The target is a tetratricopeptide repeat domain-containing protein from Candidatus Nitrosotalea okcheonensis, and the binder is a 90-residue minibinder.

Target sequence: MRLEQEFIKLNENTVELLSNKGSILAEKYGKISEALVCYNNALEINPDYVNALIGKGSCLATFGETKTAILFYNEALKIDPRNVDALIGKG

Starting binder sequence: MALLSRRELRARLERAADIDAGGDPSDEEVLERTDVWYPVYLRVRRAARRSGSSSSALRPLIRAVEHFNTGKPEDREEAKRYVRELARAL

Computed backbone of the complex, before any changes:
């Protein structure tokens, strides 16, 4: 495997790890601010990671920032137009 | 923005090698694993971007992070070996 391909794979794994941590923090522990940091770090690595966009939207909606949350749900829908979670978040 | 020092990186790598017991990790173990490995990832990313010159030396770390992400027990024992080798080299 070429070095660049290994680095791409490392990035993908790290993005998934951060997004999963964010999900656990928000959904199980109610630590919404810490979850948001995780999603932001994931999006720094891959700005198009659909699950992190949706997760960030959900955190912002929980804070009452509904208009900003909709921006992130819309970004997720640009990448995956039939994403059920993003459509529900806009709902 | 500040990356871990070599001393702090070594300590985290050694802790990560001790955390990875077999079986399915709890949510707390997933959280702690992420806190250990994300700063290591940032160090690897910087090294890879600067030159690519350390690519073969970084392969054990890349493999270790992949193994921790997959959660497979057989991958973890090999990853522990790679992590310990890298920690001693730093």

Every structure and every verdict on binding below is a computed prediction based on a modelled interface; nothing here was measured.

The first variant carried three substitutions: tyrosine 38 to serine, arginine 45 to valine and glycine 52 to valine. In the parent, Tyr38 and Arg45 both sat on the binder's second helix. Tyr38 packed against the target's Thr14, Leu18 and Asn41, while Arg45 lay against the target's Phe7. Gly52, in the loop after that helix, had no steady contact. Our model suggests that this trio strongly hinders recognition of the target, so the parent was kept. The variant had no trustworthy predicted pose, so its new contacts can't be read. One likely factor is size: serine is far too small to replace the broad contact surface of a tyrosine.

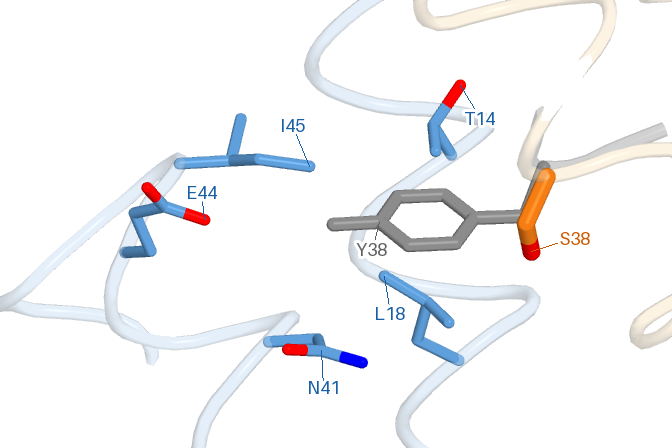
Close-up of tyrosine 38 to serine, laid onto the earlier design's pose, with the old side chain in gray, the new one in orange and the target's Thr14, Leu18, Asn41, Glu44 and Ile45 in blue. Here and below, any dashes link polar atoms that lie close in one sampled model; a bond that most other predictions lack is treated as absent in the text.

The next variant changed glutamate 28 to asparagine and tyrosine 41 to tryptophan, both on helix 2. Glu28 had a hydrogen bond to the target's Tyr29. Tyr41 was one of the busiest residues in the interface, packing on Leu10, Asn11, Thr14 and Ile45 of the target and hydrogen bonding to Asn11. The short version for this pair: likely worse binding, and the parent stayed in place. Again the model did not settle on a dependable pose. Tryptophan is bulkier than tyrosine and lacks its hydroxyl, which may be a poor trade at a site that used both ring and hydroxyl, though the change at position 28 could also have contributed.

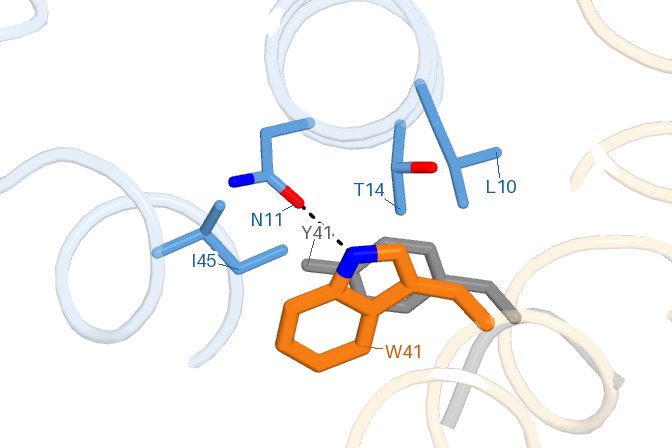
Close-up of tyrosine 41 to tryptophan, with the target's Leu10, Asn11, Thr14 and Ile45.

Three substitutions came next: threonine 34 to lysine, arginine 59 to glutamate and glutamate 66 to alanine. Thr34, on helix 2, packed on the target's Leu17 and Lys21. Arg59, on helix 3, made a salt bridge with the target's Glu6, and Glu66, in the loop just beyond helix 3, rested on the target's Lys9. Note on this variant: predicted binding goes down, and by a lot. The parent was unchanged. No reliable pose emerged, but charge offers a plausible reason, since Lys34 would sit near the target's Lys21 and Glu59 near its Glu6, like against like in both places.

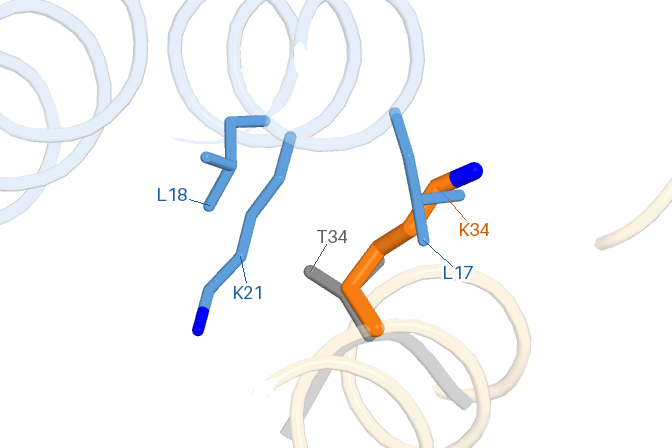
Close-up of threonine 34 to lysine, laid onto the earlier design's pose, with the target's Leu17, Leu18 and Lys21.

Arginine 59 to leucine was then paired with glutamate 66 to arginine. The parent still had its Arg59 to Glu6 salt bridge and its Glu66 contact with Lys9. Entry for this variant, predicted verdict: equivalent binder. The parent was retained. In the model, Leu59 packed on the target's Leu3 and Glu6, while Arg66 made a salt bridge with Glu6 and packed on Lys9 and Leu10. The positive partner for Glu6 had in effect moved from one binder position to another, which may be why little changed overall.

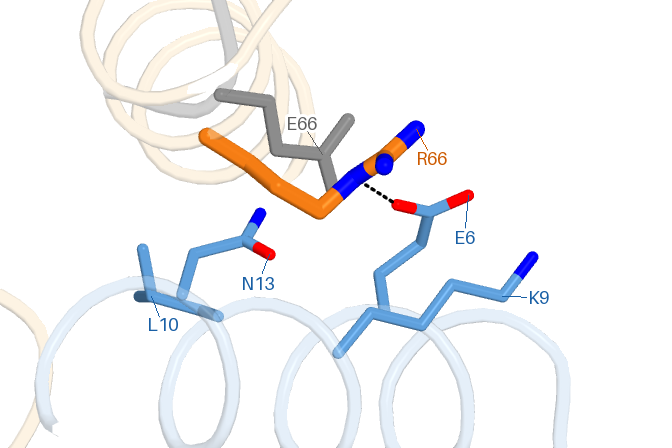
Close-up of glutamate 66 to arginine, with the target's Glu6, Lys9, Leu10 and Asn13.

Another pair on helix 2 followed: aspartate 27 to phenylalanine and tyrosine 41 to valine. Asp27 packed on the target's Ile24 and Lys28 and made a salt bridge with Lys28; Tyr41 had the same packing and hydrogen bond as before. Our model suggests that this pair severely hinders recognition of the target, and the parent held. With no confident placement, the new contacts are unknown. Valine has neither tyrosine's aromatic ring nor its hydroxyl, and phenylalanine gives up the negative charge that paired with Lys28, so either change could be to blame.

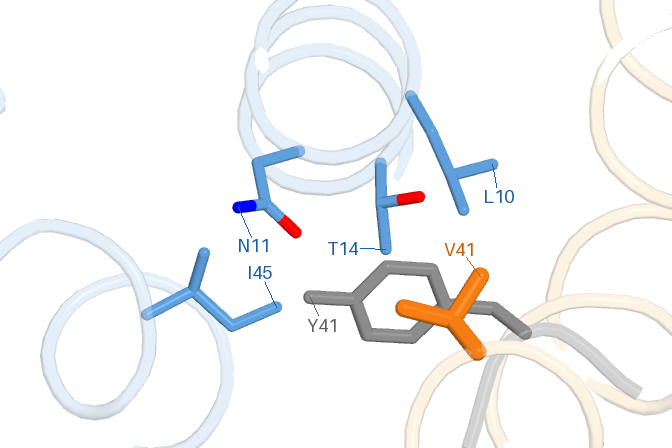
Close-up of tyrosine 41 to valine, with the target's Leu10, Asn11, Thr14 and Ile45.

The next variant moved to the loops, with glycine 52 to arginine and glutamate 66 to glycine. Gly52 had no steady partner on the target, and Glu66 packed on Lys9. The short version for this pair: likely no change, and the parent was kept. Arg52 found no steady contact either, and Gly66 made only marginal contact with the target's Asn13. Meanwhile the binder's Ser54, Arg59 and Ile62 all gained packing on the target's Leu3, which may have made up for the lost contact at 66.

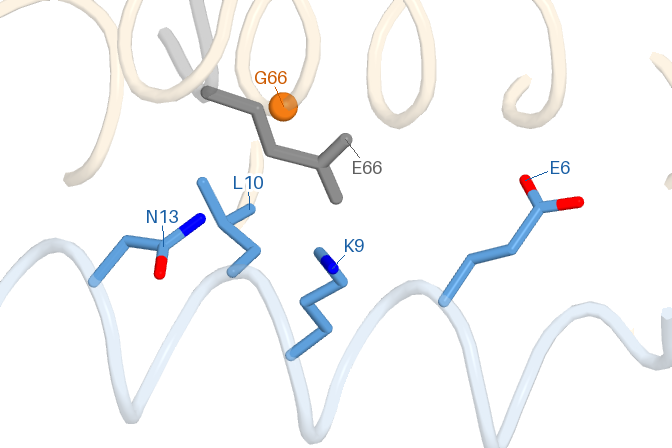
Close-up of glutamate 66 to glycine, with the target's Glu6, Lys9, Leu10 and Asn13.

Three helix 2 residues changed together next: aspartate 27 to asparagine, tyrosine 41 to aspartate and arginine 45 to glutamate. Their parent contacts were those already described: Asp27 with Ile24 and Lys28, Tyr41 in its cluster around Leu10 and Ile45, and Arg45 against Phe7. Note on this variant: predicted binding goes down, again by a wide margin, so the parent stood. The pose was not dependable. A likely contributor is Asp41, which would put a charged group where the parent had an aromatic ring packed against leucine and isoleucine.

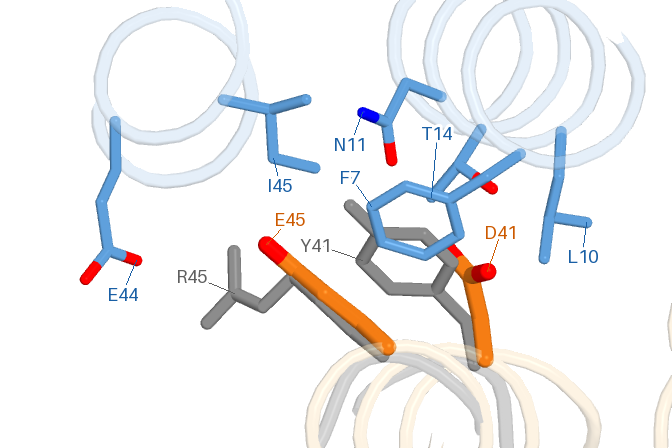
Close-up of tyrosine 41 to aspartate and arginine 45 to glutamate, laid onto the earlier design's pose, with the target's Phe7, Leu10, Asn11, Thr14, Glu44 and Ile45.

Serine 55 to glycine and glutamate 66 to glutamine made up the following variant. Ser55, in the loop between helices 2 and 3, packed on the target's Leu3, and Glu66 on Lys9. Entry for this variant, predicted verdict: equivalent binder, with the parent unchanged. Gly55 only grazed Leu3, while Gln66 still packed on Lys9. Glutamine is close to glutamate in size and shape, which fits the preserved contact.

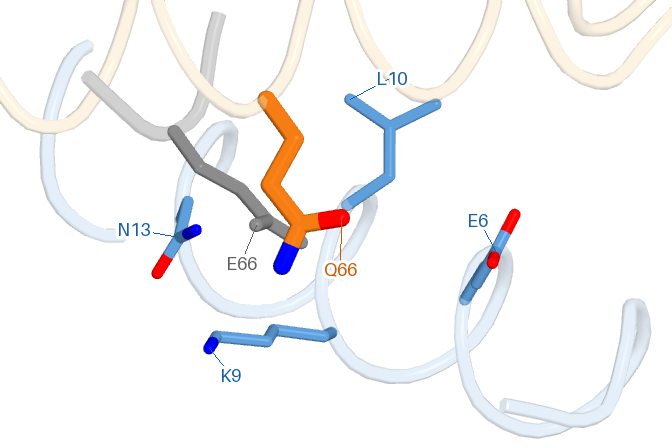
Close-up of glutamate 66 to glutamine, with the target's Glu6, Lys9, Leu10 and Asn13.

Position 66 changed to arginine once more, this time alongside glycine 52 to serine. As before, Gly52 touched nothing steadily and Glu66 packed on Lys9. Our model suggests that this pair does not affect recognition of the target, and the parent remained. Ser52 made no steady contact. Arg66 packed on Lys9 despite the matching positive charges, perhaps because arginine's long side chain has a greasy stretch that can do the packing.

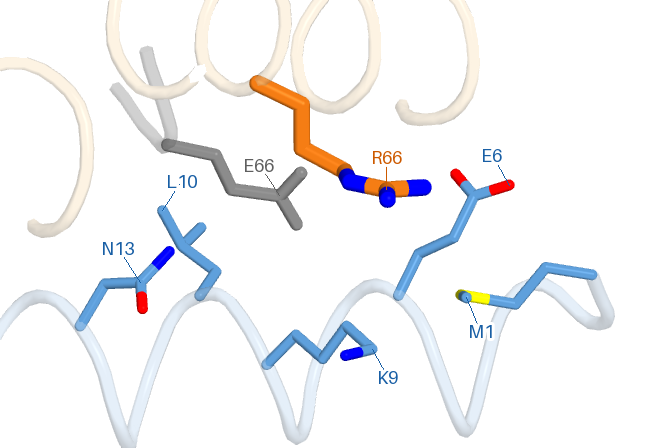
Close-up of glutamate 66 to arginine, with the target's Met1, Glu6, Lys9, Leu10 and Asn13.

The next variant combined alanine 48 to isoleucine with asparagine 69 to serine. Ala48, near the end of helix 2, packed on the target's Phe7. Asn69, in the loop after helix 3, hydrogen bonded to the backbone of the target's Asn13. The short version for this pair: likely better binding. Both substitutions were carried forward into a new parent. Ile48 kept its place on Phe7, and Ser69 both hydrogen bonded to and packed on Asn13. Isoleucine offers more greasy surface to a phenylalanine than alanine does, a reasonable explanation for part of the gain, though the two changes were not separated.

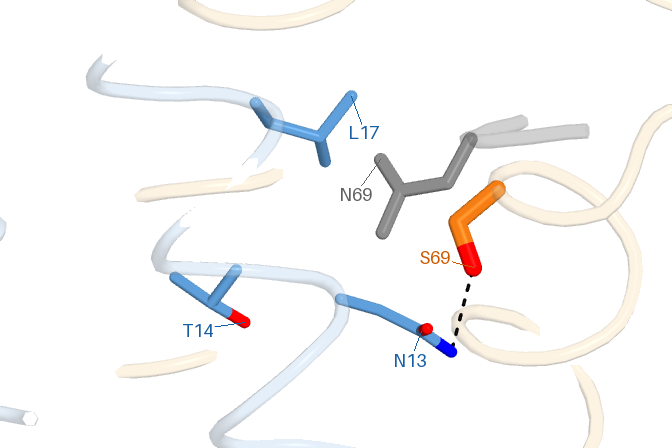
Close-up of asparagine 69 to serine, with the target's Asn13, Thr14 and Leu17.

On that parent, leucine 31 became isoleucine and isoleucine 62 became serine. Leu31, on helix 2, packed on the target's Lys21, Ile24, Leu25 and Tyr29. Ile62, on helix 3, packed on Glu6 and Leu10. Note on this variant: predicted binding goes up, and both substitutions joined the parent. Ile31 kept its contacts except the one with Leu25. Ser62 hydrogen bonded to Glu6, including to its backbone. Elsewhere, Val30 gained contact with Asn20, Thr34 with Leu18 and Leu58 with Glu6, while Ser69 lost its hydrogen bond to Asn13. A small polar side chain facing the polar Glu6 may explain some of the improvement.

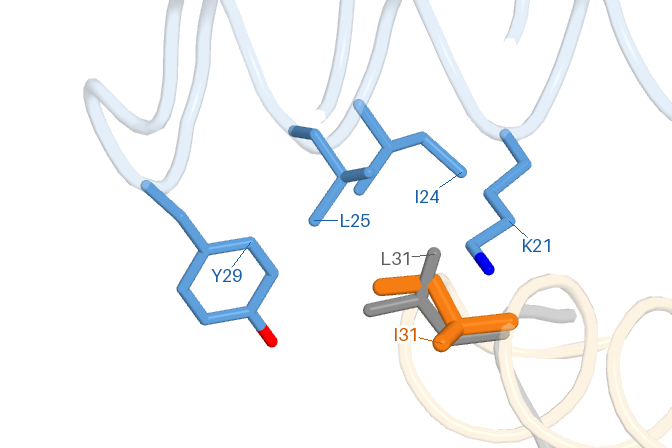
Close-up of leucine 31 to isoleucine, with the target's Lys21, Ile24, Leu25 and Tyr29.

Arginine 59 to leucine returned, now with glutamate 66 to tyrosine. In the updated parent, Arg59 sat close to the target's Arg2, a like charge, and Glu66 both packed on Lys9 and formed a salt bridge with it. Entry for this variant, predicted verdict: impaired binder. The parent stayed. Leu59 made only slight contact with Glu6 and Tyr66 only slight contact with Asn13, while Ser54 and Leu58 lost packing on the target's Leu3, Glu6 and Phe7. Tyrosine has no negative charge to offer Lys9, so the lost salt bridge is a likely part of the cost.

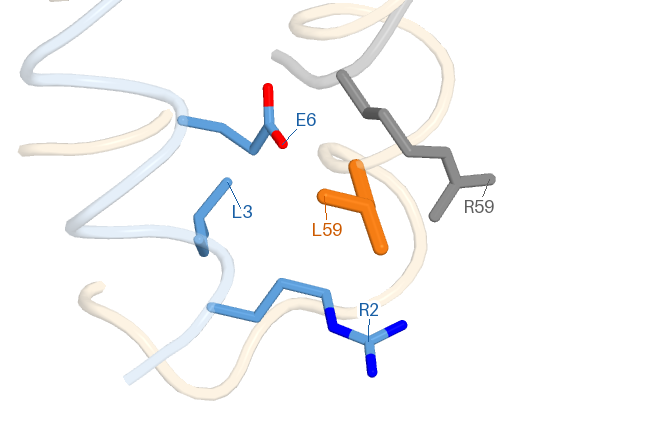
Close-up of arginine 59 to leucine, with the target's Arg2, Leu3 and Glu6.

The same leucine at 59 then appeared with two loop changes, serine 56 to proline and glycine 71 to aspartate. Arg59 was still near Arg2, and neither Ser56 nor Gly71 had a steady contact with the target. Our model suggests that this trio enhances recognition of the target, and all three substitutions were carried forward. Leu59 packed on Glu6, while Pro56 and Asp71 still touched nothing steadily. A few neighbouring contacts were lost, from Ser54, Leu58 and Ser69. Removing a positive charge from beside Arg2 may have helped, but the contacts don't show what the two loop changes contributed.

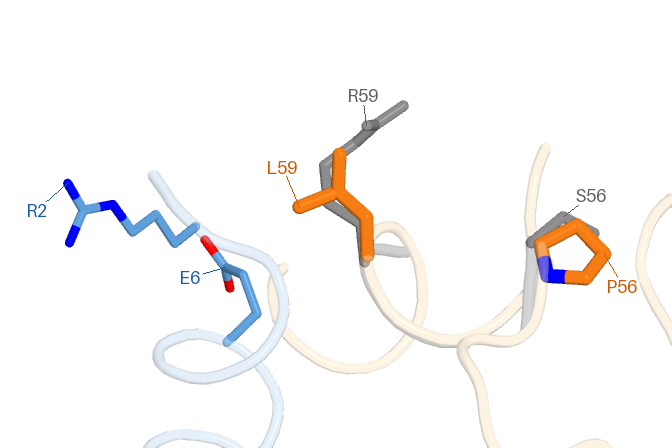
Close-up of arginine 59 to leucine and serine 56 to proline, with the target's Arg2 and Glu6.

Leucine 58 to methionine, leucine 61 to asparagine and glutamate 66 to tyrosine were tried together next. Leu58 packed on the target's Phe7, Leu61 on its Leu10, and Glu66 held Lys9 through packing and a salt bridge. The short version for this trio: likely much worse binding, and the parent was kept. The binder shifted in the model, and none of the three new side chains kept a steady contact. Swapping a greasy leucine for polar asparagine opposite Leu10 is one plausible cause among the three.

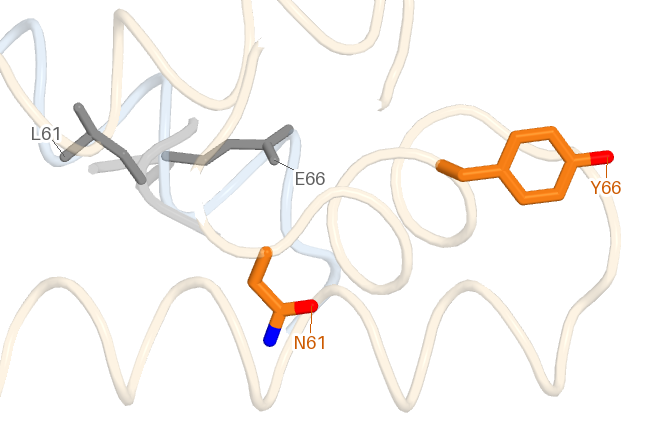
Close-up of glutamate 66 to tyrosine and leucine 61 to asparagine, with the old binder laid onto the new pose and no target residue close enough to be drawn.

Glutamate 66 to tyrosine came back with serine 69 to phenylalanine. Glu66 had the same two interactions with Lys9, while Ser69 no longer had a steady contact in this parent. Note on this variant: predicted binding goes down, and the parent was unchanged. Tyr66 had only a faint contact with Asn13, and Phe69 reached nothing steadily. The loss of the charge pairing with Lys9 again fits the result, though an exposed phenylalanine may not have helped.

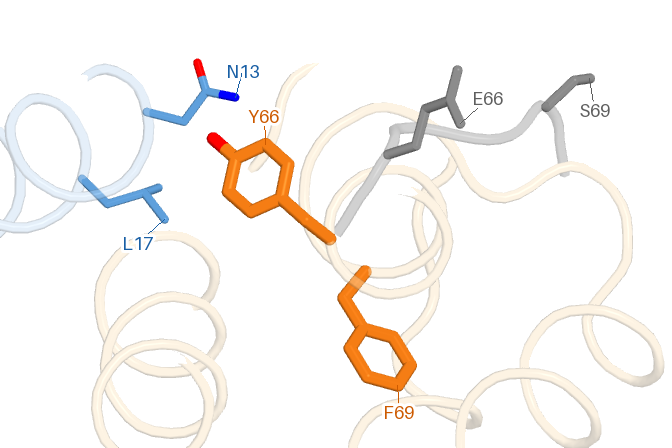
Close-up of glutamate 66 to tyrosine and serine 69 to phenylalanine, with the old binder laid onto the new pose and the target's Asn13 and Leu17.

Arginine 33 to phenylalanine and serine 62 to leucine formed the next pair. Arg33, on helix 2, packed on the target's Leu17, and Ser62 held its hydrogen bonds to Glu6. Entry for this variant, predicted verdict: impaired binder, leaving the parent in place. Phe33 still packed on Leu17, and Leu62 packed on Glu6, Lys9 and Leu10. However, Ser62's hydrogen bonds were gone, as were the salt bridges from Arg63 to Glu6 and from Glu66 to Lys9. The extra greasy contact probably did not repay those polar losses.

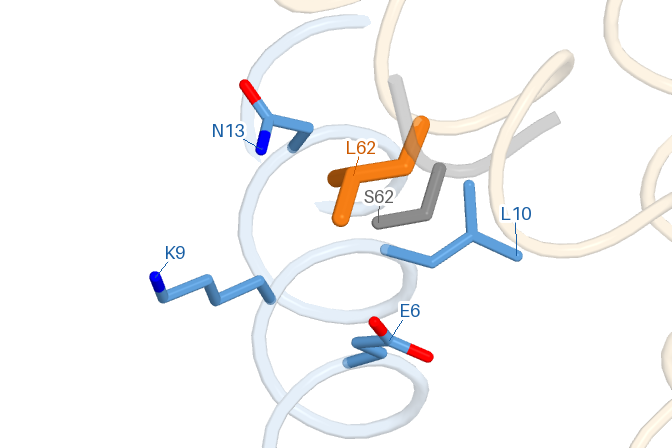
Close-up of serine 62 to leucine, with the target's Glu6, Lys9, Leu10 and Asn13.

Three substitutions followed: threonine 34 to alanine, tyrosine 41 to methionine and glutamate 66 to tyrosine. Thr34 packed on Leu17, Leu18 and Lys21, Tyr41 had its full set of contacts including the hydrogen bond to Asn11, and Glu66 was paired with Lys9. Our model suggests that this trio greatly hinders recognition of the target, and the parent held. The pose shifted. Ala34 lost Leu18, Tyr66 had no steady contact, and Met41 still packed on Leu10, Thr14 and Ile45 but no longer touched Asn11. Methionine can fill greasy space but has no hydroxyl for that hydrogen bond, which may account for part of the drop.

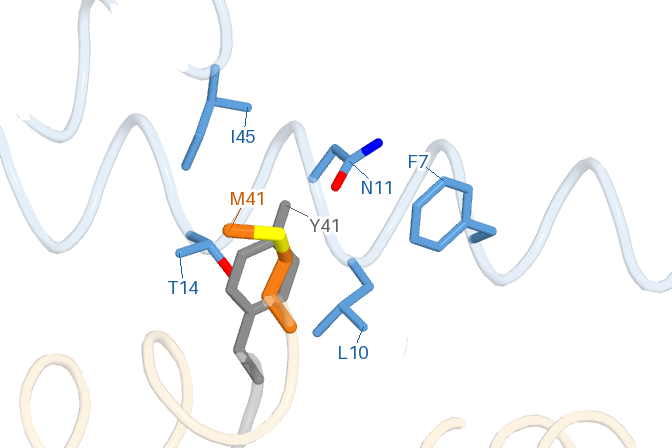
Close-up of tyrosine 41 to methionine, with the target's Phe7, Leu10, Asn11, Thr14 and Ile45.

Glycine 52 to aspartate was then combined with glutamate 66 to tyrosine. Gly52 had no steady contact, and Glu66 packed on and paired with Lys9. The short version for this pair: likely worse binding, and the parent remained. Asp52 touched nothing steadily, and Tyr66 just reached Asn13. With position 52 making no contact before or after, the missing salt bridge at 66 is the likelier explanation, but not a proven one.

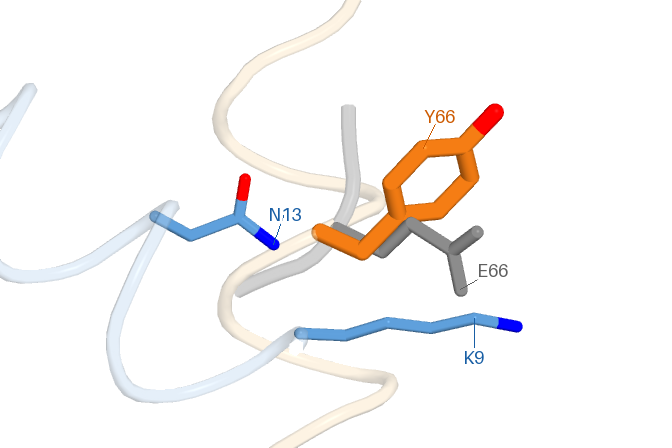
Close-up of glutamate 66 to tyrosine, with the target's Lys9 and Asn13.

The last variant changed two helix 3 residues, serine 62 to valine and valine 65 to isoleucine. Ser62 hydrogen bonded to Glu6, and Val65 packed on Leu10. Note on this variant: predicted binding goes down, so the parent stood. Val62 packed on Glu6, Lys9 and Leu10 but lost the hydrogen bonds, and Ile65 packed on Asn13 instead of Leu10. Valine cannot form a side-chain hydrogen bond with Glu6, which is a plausible reason for the decline.

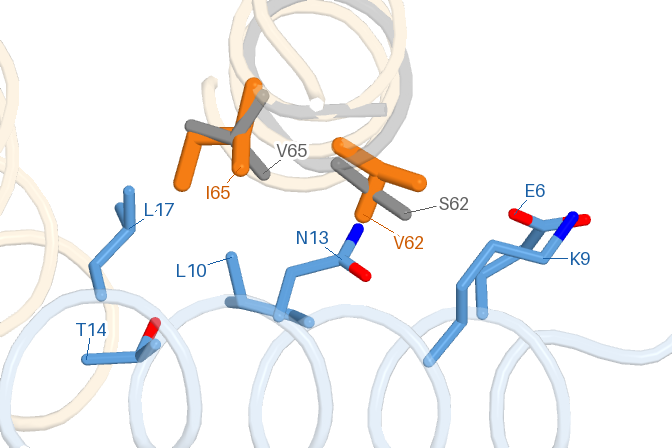
Close-up of serine 62 to valine and valine 65 to isoleucine, with the target's Glu6, Lys9, Leu10, Asn13, Thr14 and Leu17.

The best design overall was therefore the parent set by the arginine 59 to leucine, serine 56 to proline and glycine 71 to aspartate variant. It also carries Ile31, Ile48, Ser62 and Ser69 from the earlier gains, and it is predicted to bind far better than the starting design.

Final binder sequence: MALLSRRELRARLERAADIDAGGDPSDEEVIERTDVWYPVYLRVRRAIRRSGSSSPALLPLSRAVEHFSTDKPEDREEAKRYVRELARAL

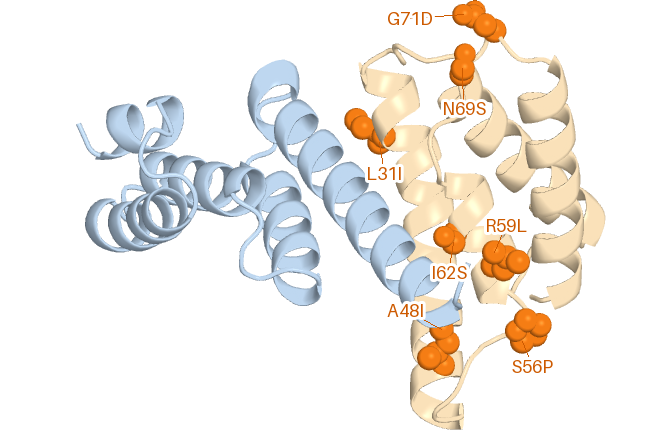
The whole final complex, with the target in pale blue, the binder in pale orange and the side chains that differ from the start shown as orange spheres.

For this target, the predictions favor a binder whose second helix carries most of the interface. Position 41 appears to want tyrosine, whose ring packs among Leu10, Thr14 and Ile45 while the residue also hydrogen bonds to Asn11. Tryptophan, valine, aspartate and methionine all appeared in losing variants, though always with other changes. Tyr38 has a similar packing role near Leu18. Position 31 suits a branched greasy residue against Ile24 and Tyr29, and position 48 suits isoleucine against Phe7. Near Lys21, Asp35 supplies a matching charge, while a lysine at 34 is best avoided.

On the third helix, Leu58 and Leu61 offer greasy contacts to Phe7 and Leu10. Position 62 seems to prefer a small polar serine that can hydrogen bond to Glu6; the leucine and valine variants gained packing there and still lost. Leucine at 59 looks acceptable and may ease crowding of positive charge near Arg2, but its outcome varied with its partners.

At position 66, the final design keeps glutamate to pair with Lys9. Arginine, glycine and glutamine were tolerated in the original background, while tyrosine appeared only in losing variants, so it is the choice to avoid. Position 52 makes no steady contact, and serine or arginine there came with little change. The proline at 56 and aspartate at 71 belong to the best design, but their individual value remains untested.